# A helical minibinder against the ferric uptake regulator

Let's begin with the surface our binder covers. It belongs to the ferric uptake regulator, Fur, from Cellulosilyticum. At its center runs a helix carrying tyrosine, arginines and a glycine, flanked by neighboring helices and a pair of strands. A 65-residue minibinder lays two helices and an N-terminal loop across this patch.

Here is the target: MADGKKLRYSQQRERIYEYLLSSKEHHPSAEMVYDALRSEIQGLSLGTVYRNLRLLEDLGKIRRVASHQGIDRYDSCCSDHVHFFCQSCGYIENVPKADIEKIRAAVPLGSSYQLFKLDLTLTGLCSKCTIKEITKE

And here is the starting binder: PRRYVEWSEEDFREFNEEMQRLMQRMYREAGPNMTPEQEQEFKARLDRRMYQFLDEFIEYVRRRQ

Co-folded model of the target and the binder:
């Protein structure tokens, strides 16, 4: 029997994490991860992708970013972030110079509370889509 | 605190088989020739159902241990 060409599930998890760290697609969904790796990993299933992404999330190595379209995306950075979502073309990016501490301080949360996580998504039109809208005649 | 549960190869195989059956059922019910809007809605439903089943299966594995 020839069984040496297929990665074991734990090896698939390592490859999935490496893909997220080096991904050219910003904030891939589970399906995007599957599509990117299916030709590389013999017998990769979407189920295995979902499980390993959940495991990586539970380990604190990645985080889910909620999408307004109902499909979750993944970020390999676990620090608090502000994300921008373009509702026209679906582009997602990190807002790289957002001052998380000032944003957190602006939330009217009483001093008796402890805040462990801040997730903020801005929704609008990206620069490309804004330019397209402005130049419509 | 989050609870980490390592799955065996058998757990992954069982999960994948059940997930595949669930996906096949959902695709059959949706049918071919979806509009882009219908495809978006279907993919969102699929994503939510996959996470629901994943949560159920994680709990199933945890209770056996």

Every structure and outcome we discuss is computed, and none is measured. Mutations are always in the binder, and each trial is compared with the baseline, the best design up to that point.

## Trial 1: K43N

We try K43N, and predicted binding drops sharply. Lys43, on the binder's second helix, forms a salt bridge with the target's Glu31. Asparagine is shorter and neutral, so losing that pairing is a plausible cause. The variant cannot be placed reliably, so its contacts are unknown.

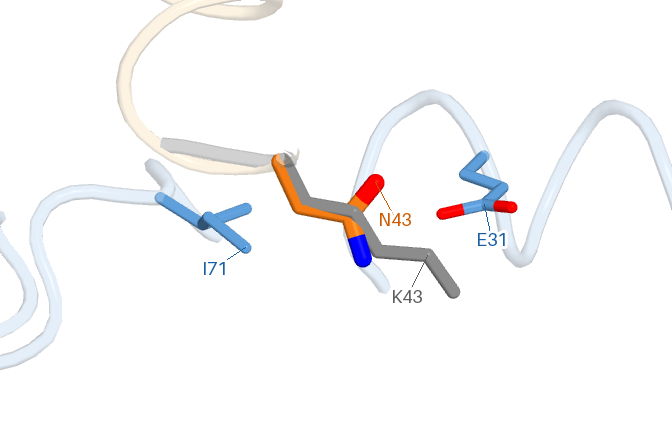
K43N overlaid on the baseline pose near Glu31 and Ile71, with the old side chain gray, the new one orange and target residues blue. Throughout, dashed lines are the polar contacts of just the one model drawn; the text counts only contacts that most of the models share.

## Trial 2: Y4F and L54M

With Y4F and L54M together, binding is expected to fall far below the baseline. In the binder's loop, position 4 shifts from the target's Leu59 to Leu55. On the second helix, Leu54 rests against the target's Arg51 and Arg54, whereas methionine touches Tyr50 and Arg54. Both mutations look conservative, and we cannot divide the blame here.

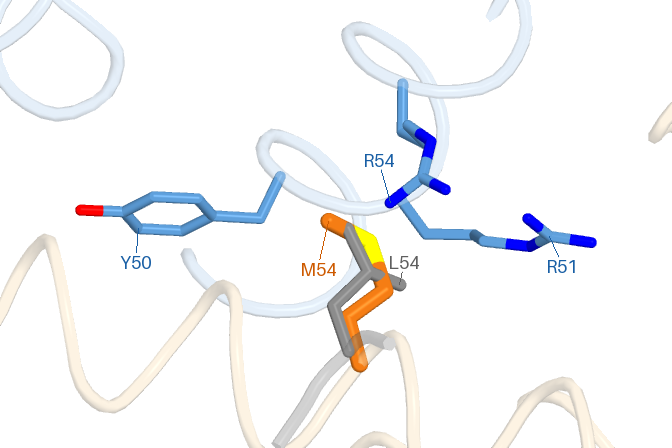
L54M with the target's Tyr50, Arg51 and Arg54.

## Trial 3: E9R

According to the prediction, E9R binds much worse than the baseline. Glu9, on the binder's first helix, lies against the target's Tyr9. Reversing its charge beside an arginine-rich surface may be unfavorable, though we have no dependable pose to check that against.

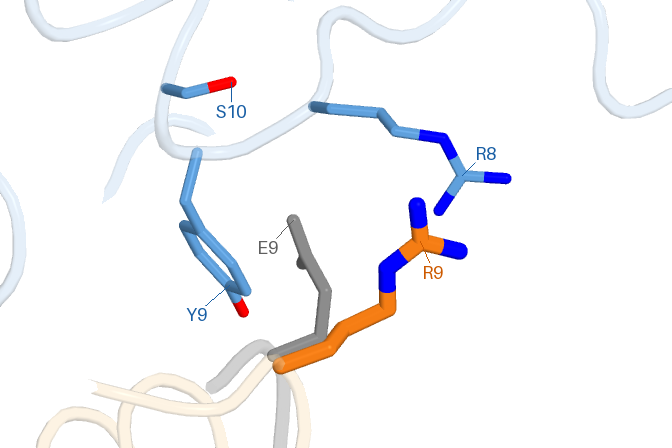
E9R overlaid on the baseline pose, with the target's Arg8, Tyr9 and Ser10.

## Trial 4: W7E

Next comes W7E, and modelled binding drops. The loop's Trp7 lies against the target's Arg51, and glutamate replaces that contact with a salt bridge. The binder's Phe15 also gains contact with Arg51, while its Leu54 loses the target's Arg54. Apparently, a broad ring against this arginine is worth more than an opposite charge.

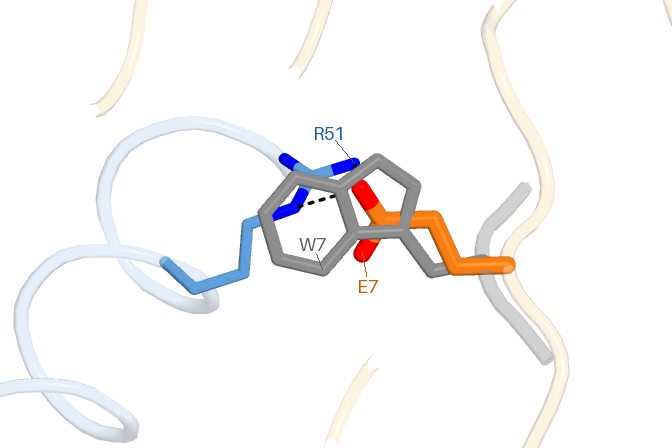
W7E with the target's Arg51.

## Trial 5: Y51D

With Y51D, we expect binding to decrease steeply. Tyr51, on the binder's second helix, nestles among the target's Tyr50, Arg64 and Asp72 and hydrogen bonds to Tyr74. No trustworthy pose emerges for the variant, but aspartate is probably too small to fill that space.

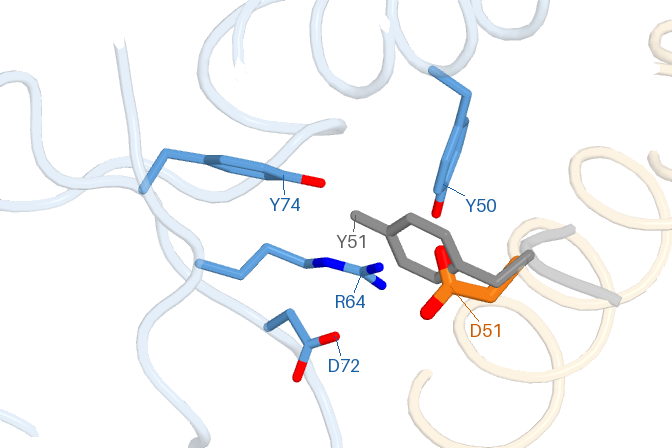
Y51D overlaid on the baseline pose, with the target's Tyr50, Arg64, Asp72 and Tyr74.

## Trial 6: M19F

The prediction has M19F binding better than the baseline. Met19, on the binder's first helix, touches just the target's Gly47. Phenylalanine covers Leu46, Gly47 and Tyr50, while the binder's Met23 gives up its contact with Leu46. Glycine has no side chain, so it leaves room that a flat ring seems to fill well. We carry M19F forward.

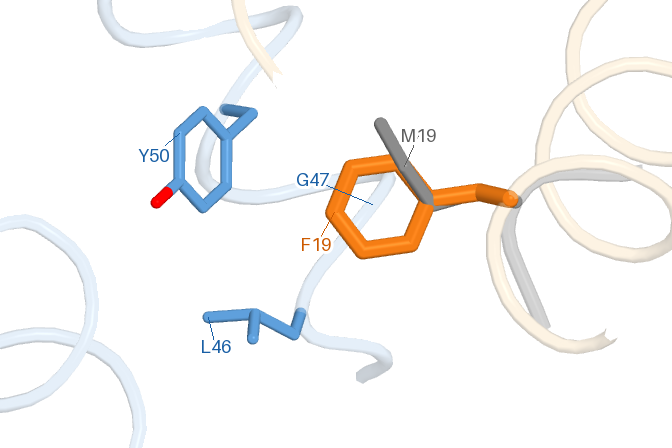
M19F with the target's Leu46, Gly47 and Tyr50.

## Trial 7: F19Q and D47F

We try F19Q with D47F, and predicted binding plunges. Glutamine removes the ring we just gained. On the binder's second helix, Asp47 hydrogen bonds to the target's Tyr50 and the backbone of Asp72, and touches Ile71. Phenylalanine's side chain cannot make those hydrogen bonds. The pose is uncertain, and either mutation could be responsible.

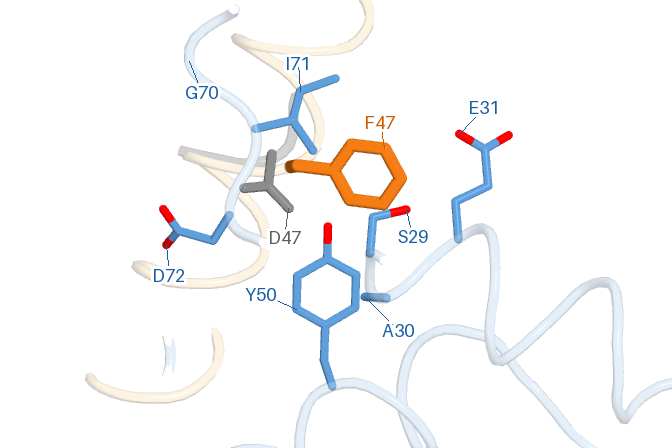
D47F overlaid on the baseline pose, with target residues including Glu31, Tyr50, Ile71 and Asp72.

## Trial 8: M50W

With M50W, binding is expected to fall well short of the baseline. On the binder's second helix, methionine and tryptophan both lean on the target's Tyr50. Elsewhere, the binder's Ile58 gains the target's Arg51, but its Gln40 loses both a hydrogen bond and close contact with Gln69. The bulky ring may be nudging the helix out of position.

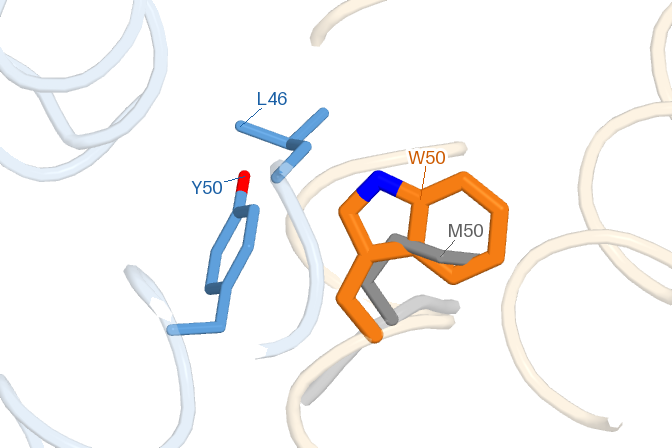
M50W with the target's Leu46 and Tyr50.

## Trial 9: F12Y and M50R

According to the prediction, F12Y with M50R binds better than the baseline. On the binder's first helix, Tyr12 keeps phenylalanine's contacts with the target's Tyr9 and Arg51, adds Thr48, and hydrogen bonds to Asn52. The binder's Arg50 still lies against the target's Tyr50, but now also hydrogen bonds to it and forms a salt bridge with Glu31. Meanwhile, the binder's Lys43 loses its bridge to Glu31, and Gln40 its hydrogen bond to Gln69.

Notice that each mutation keeps the old packing and adds a polar partner. That may explain the gain, though we cannot credit either alone. Both join the baseline.

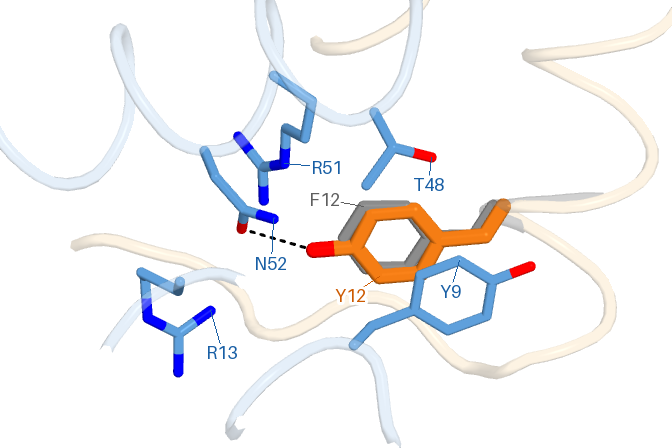
F12Y with the target's Tyr9, Arg13, Thr48, Arg51 and Asn52.

## Trial 10: Y4F and D47F

We pair Y4F with D47F, and modelled binding drops sharply. The binder's position 4 touches the target's Leu55 before and after. Phe47 lies against the target's Glu31 and Ile71, without aspartate's hydrogen bonds, and the binder's Ala44 loses the target's Gly70. The visible disruption centers on position 47, although both mutations may contribute.

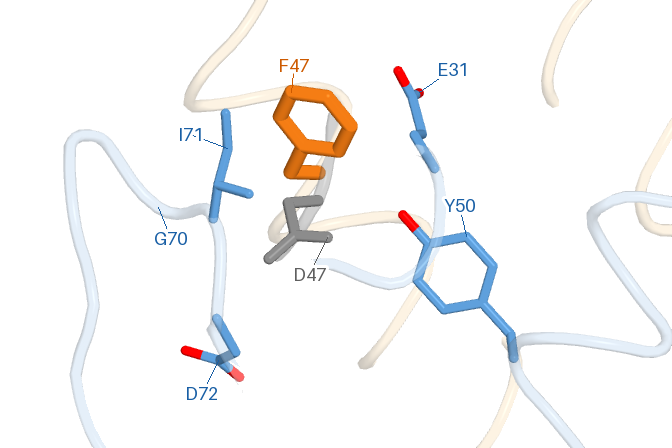
D47F with the target's Glu31, Tyr50, Gly70, Ile71 and Asp72.

## Trial 11: E14R and D47F

With E14R and D47F, we expect far weaker binding. Position 14, on the binder's first helix, makes no lasting contact with the target in either form. Phe47 sits against the target's Gly70 and Ile71, and again its hydrogen bonds and Ala44's contact disappear. Suspicion falls on D47F.

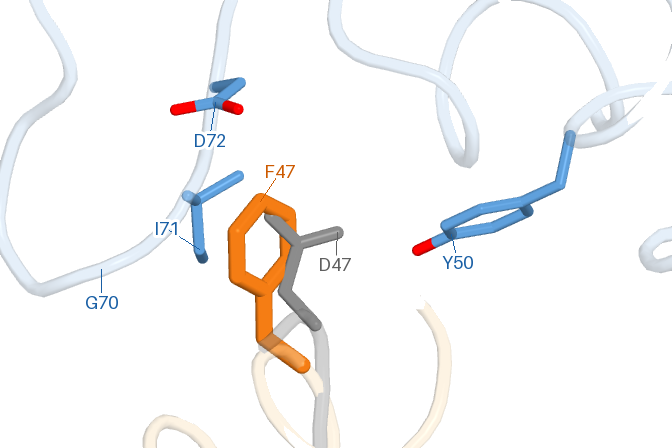
D47F with the target's Tyr50, Gly70, Ile71 and Asp72.

## Trial 12: Q40R and Y51D

The prediction has Q40R with Y51D binding worse than the baseline. On the binder's second helix, Arg40 touches the target's Gln69, just as glutamine does. Asp51 forms salt bridges with the target's Arg54 and Arg64, but gives up tyrosine's snug fit and its hydrogen bond to Tyr74. The new charge pairs seem not to cover that cost.

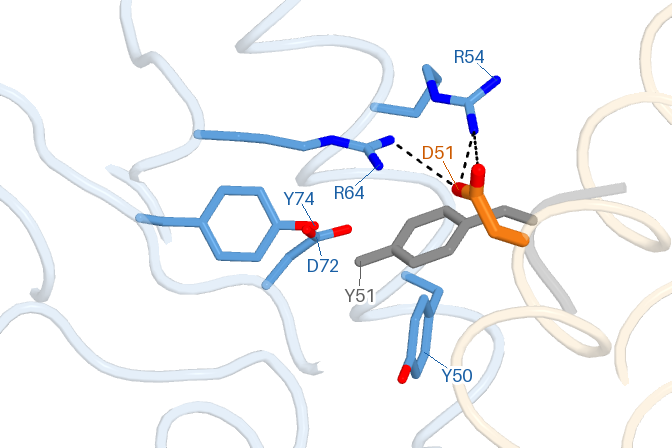
Y51D with the target's Tyr50, Arg54, Arg64, Asp72 and Tyr74.

## Trial 13: Y27R and D47F

We try Y27R with D47F, and predicted binding falls steeply. On the binder's first helix, neither residue at position 27 engages the target consistently. Phe47 trades aspartate's hydrogen bonds for contact with the target's Glu31 and Gly70, while keeping Ile71. The binder's Ala44 loses Gly70 and its Tyr51 loses Arg64, suggesting that the ring disturbs its neighbors.

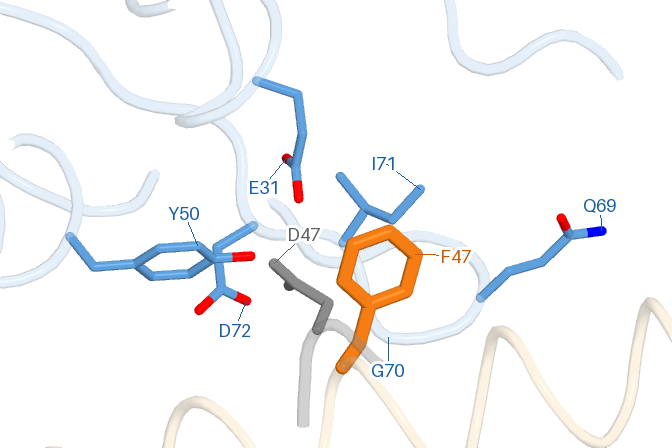
D47F with the target's Glu31, Tyr50, Gln69, Gly70, Ile71 and Asp72.

## Trial 14: D47F and Y51D

With D47F and Y51D combined, binding is expected to decrease greatly. These binder positions sit a helical turn apart, and both normally engage the target's Tyr50 and Asp72. Changing both probably loosens the hold on that region, but the variant's placement is too doubtful to read.

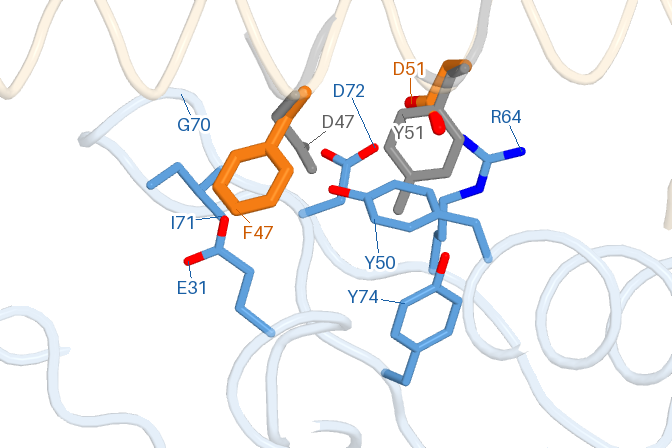
D47F and Y51D overlaid on the baseline pose, with target residues including Tyr50, Arg64, Asp72 and Tyr74.

## Trial 15: Y51D

According to the prediction, Y51D alone binds much worse than the current baseline. The binder's Asp51 again pairs with the target's Arg54 and Arg64, and tyrosine's contacts with Tyr50, Asp72 and Tyr74 are gone. The loss is larger than in trial 12, so Q40R may soften it, though the contacts do not show how.

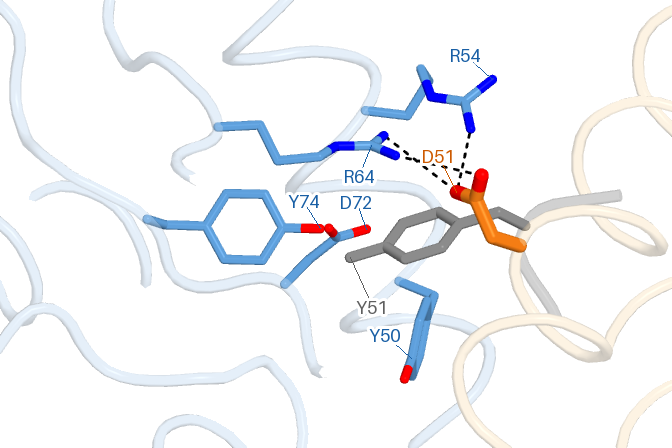
Y51D with the target's Tyr50, Arg54, Arg64, Asp72 and Tyr74.

## Trial 16: R21E and D47F

We try R21E with D47F, and modelled binding drops heavily. Position 21, on the binder's first helix, has no persistent target partner before or after. Phe47 rests on the target's Gly70 and Ile71, the hydrogen bonds vanish, and the binder's Ala44 loses Gly70. The shared mutation remains the likelier cause.

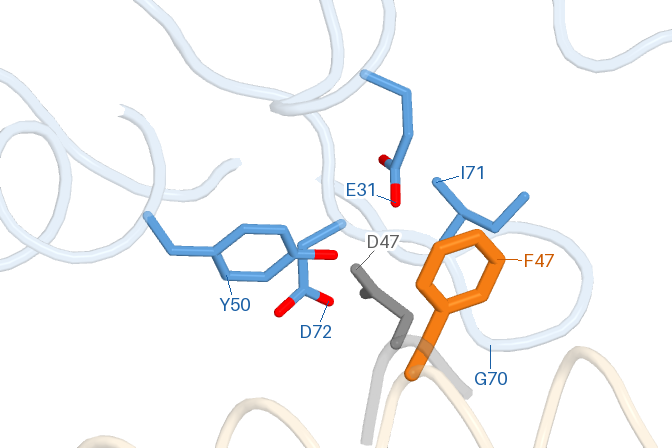
D47F with the target's Glu31, Tyr50, Gly70, Ile71 and Asp72.

## Trial 17: Y4F

With Y4F alone, we expect binding to decrease. The binder's Phe4 keeps the target's Leu55 and adds Leu59, but the binder's Arg2 now approaches the target's Arg54. Repulsion from a shifted loop might outweigh the added contact, although Tyr4 shows no hydrogen bond to the target that would explain the preference directly.

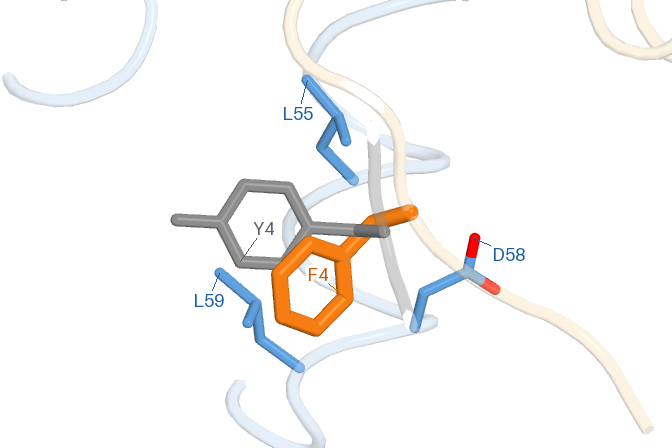
Y4F with the target's Leu55, Asp58 and Leu59.

## Trial 18: D47F

The prediction has D47F alone binding far worse than the baseline, with no reliable pose. So this mutation needs no partner to cause a large loss. The binder's Asp47 sits near the like-charged Asp72 of the target, which might look like a flaw. Yet its small size and its hydrogen bonds to Tyr50 and the Asp72 backbone appear to matter more.

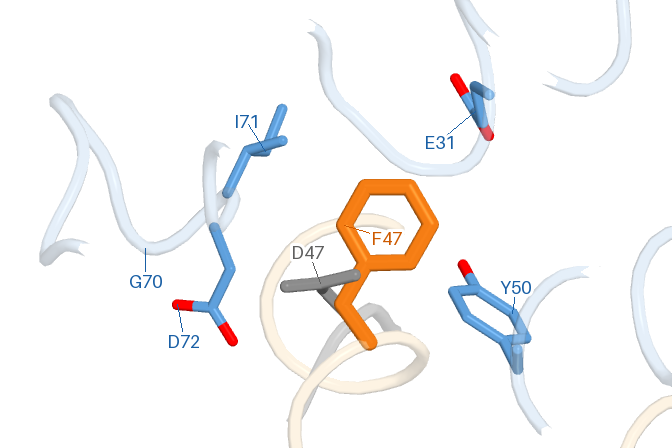
D47F with the target's Glu31, Tyr50, Gly70, Ile71 and Asp72.

## What this target wants

Our best design comes from trial 9 and carries F12Y, M19F and M50R. It is predicted to bind far better than the start, with a confidently modelled interface.

Here is its sequence: PRRYVEWSEEDYREFNEEFQRLMQRMYREAGPNMTPEQEQEFKARLDRRRYQFLDEFIEYVRRRQ

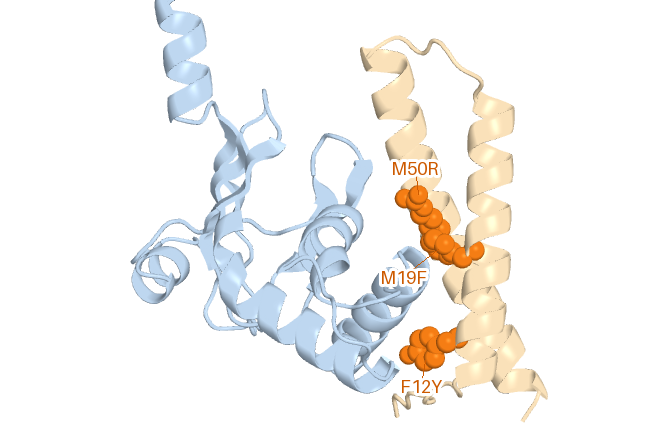
The whole final complex, with the target pale blue, the binder pale orange and side chains that differ from the start as orange spheres.

So what do the predictions favor? Along the target's central helix, they favor aromatic rings: the binder's Phe19 over Leu46, Gly47 and Tyr50, and its Trp7 against Arg51. In the binder's loop, tyrosine is preferred to phenylalanine at position 4. The binder's Tyr12 and Arg50 are favored as a pair, combining close packing with polar bonds to the target's Asn52, Tyr50 and Glu31.

Toward the target's strands, the predictions favor a small hydrogen-bond acceptor at binder position 47 and a tyrosine at 51 that reaches the target's Tyr74. The binder's Asn16, bonded to the target's Ser45 and Thr48, and its Asp55, paired with Arg54, also support the modelled interface, though no trial varies them.

The predictions argue against phenylalanine at binder position 47, tryptophan at 50 and, in the starting design, arginine at 9 or asparagine at 43. They also warn against trading a well-seated ring for an acid just because an arginine is nearby. At positions 7 and 51 the salt bridges form, and predicted binding still falls.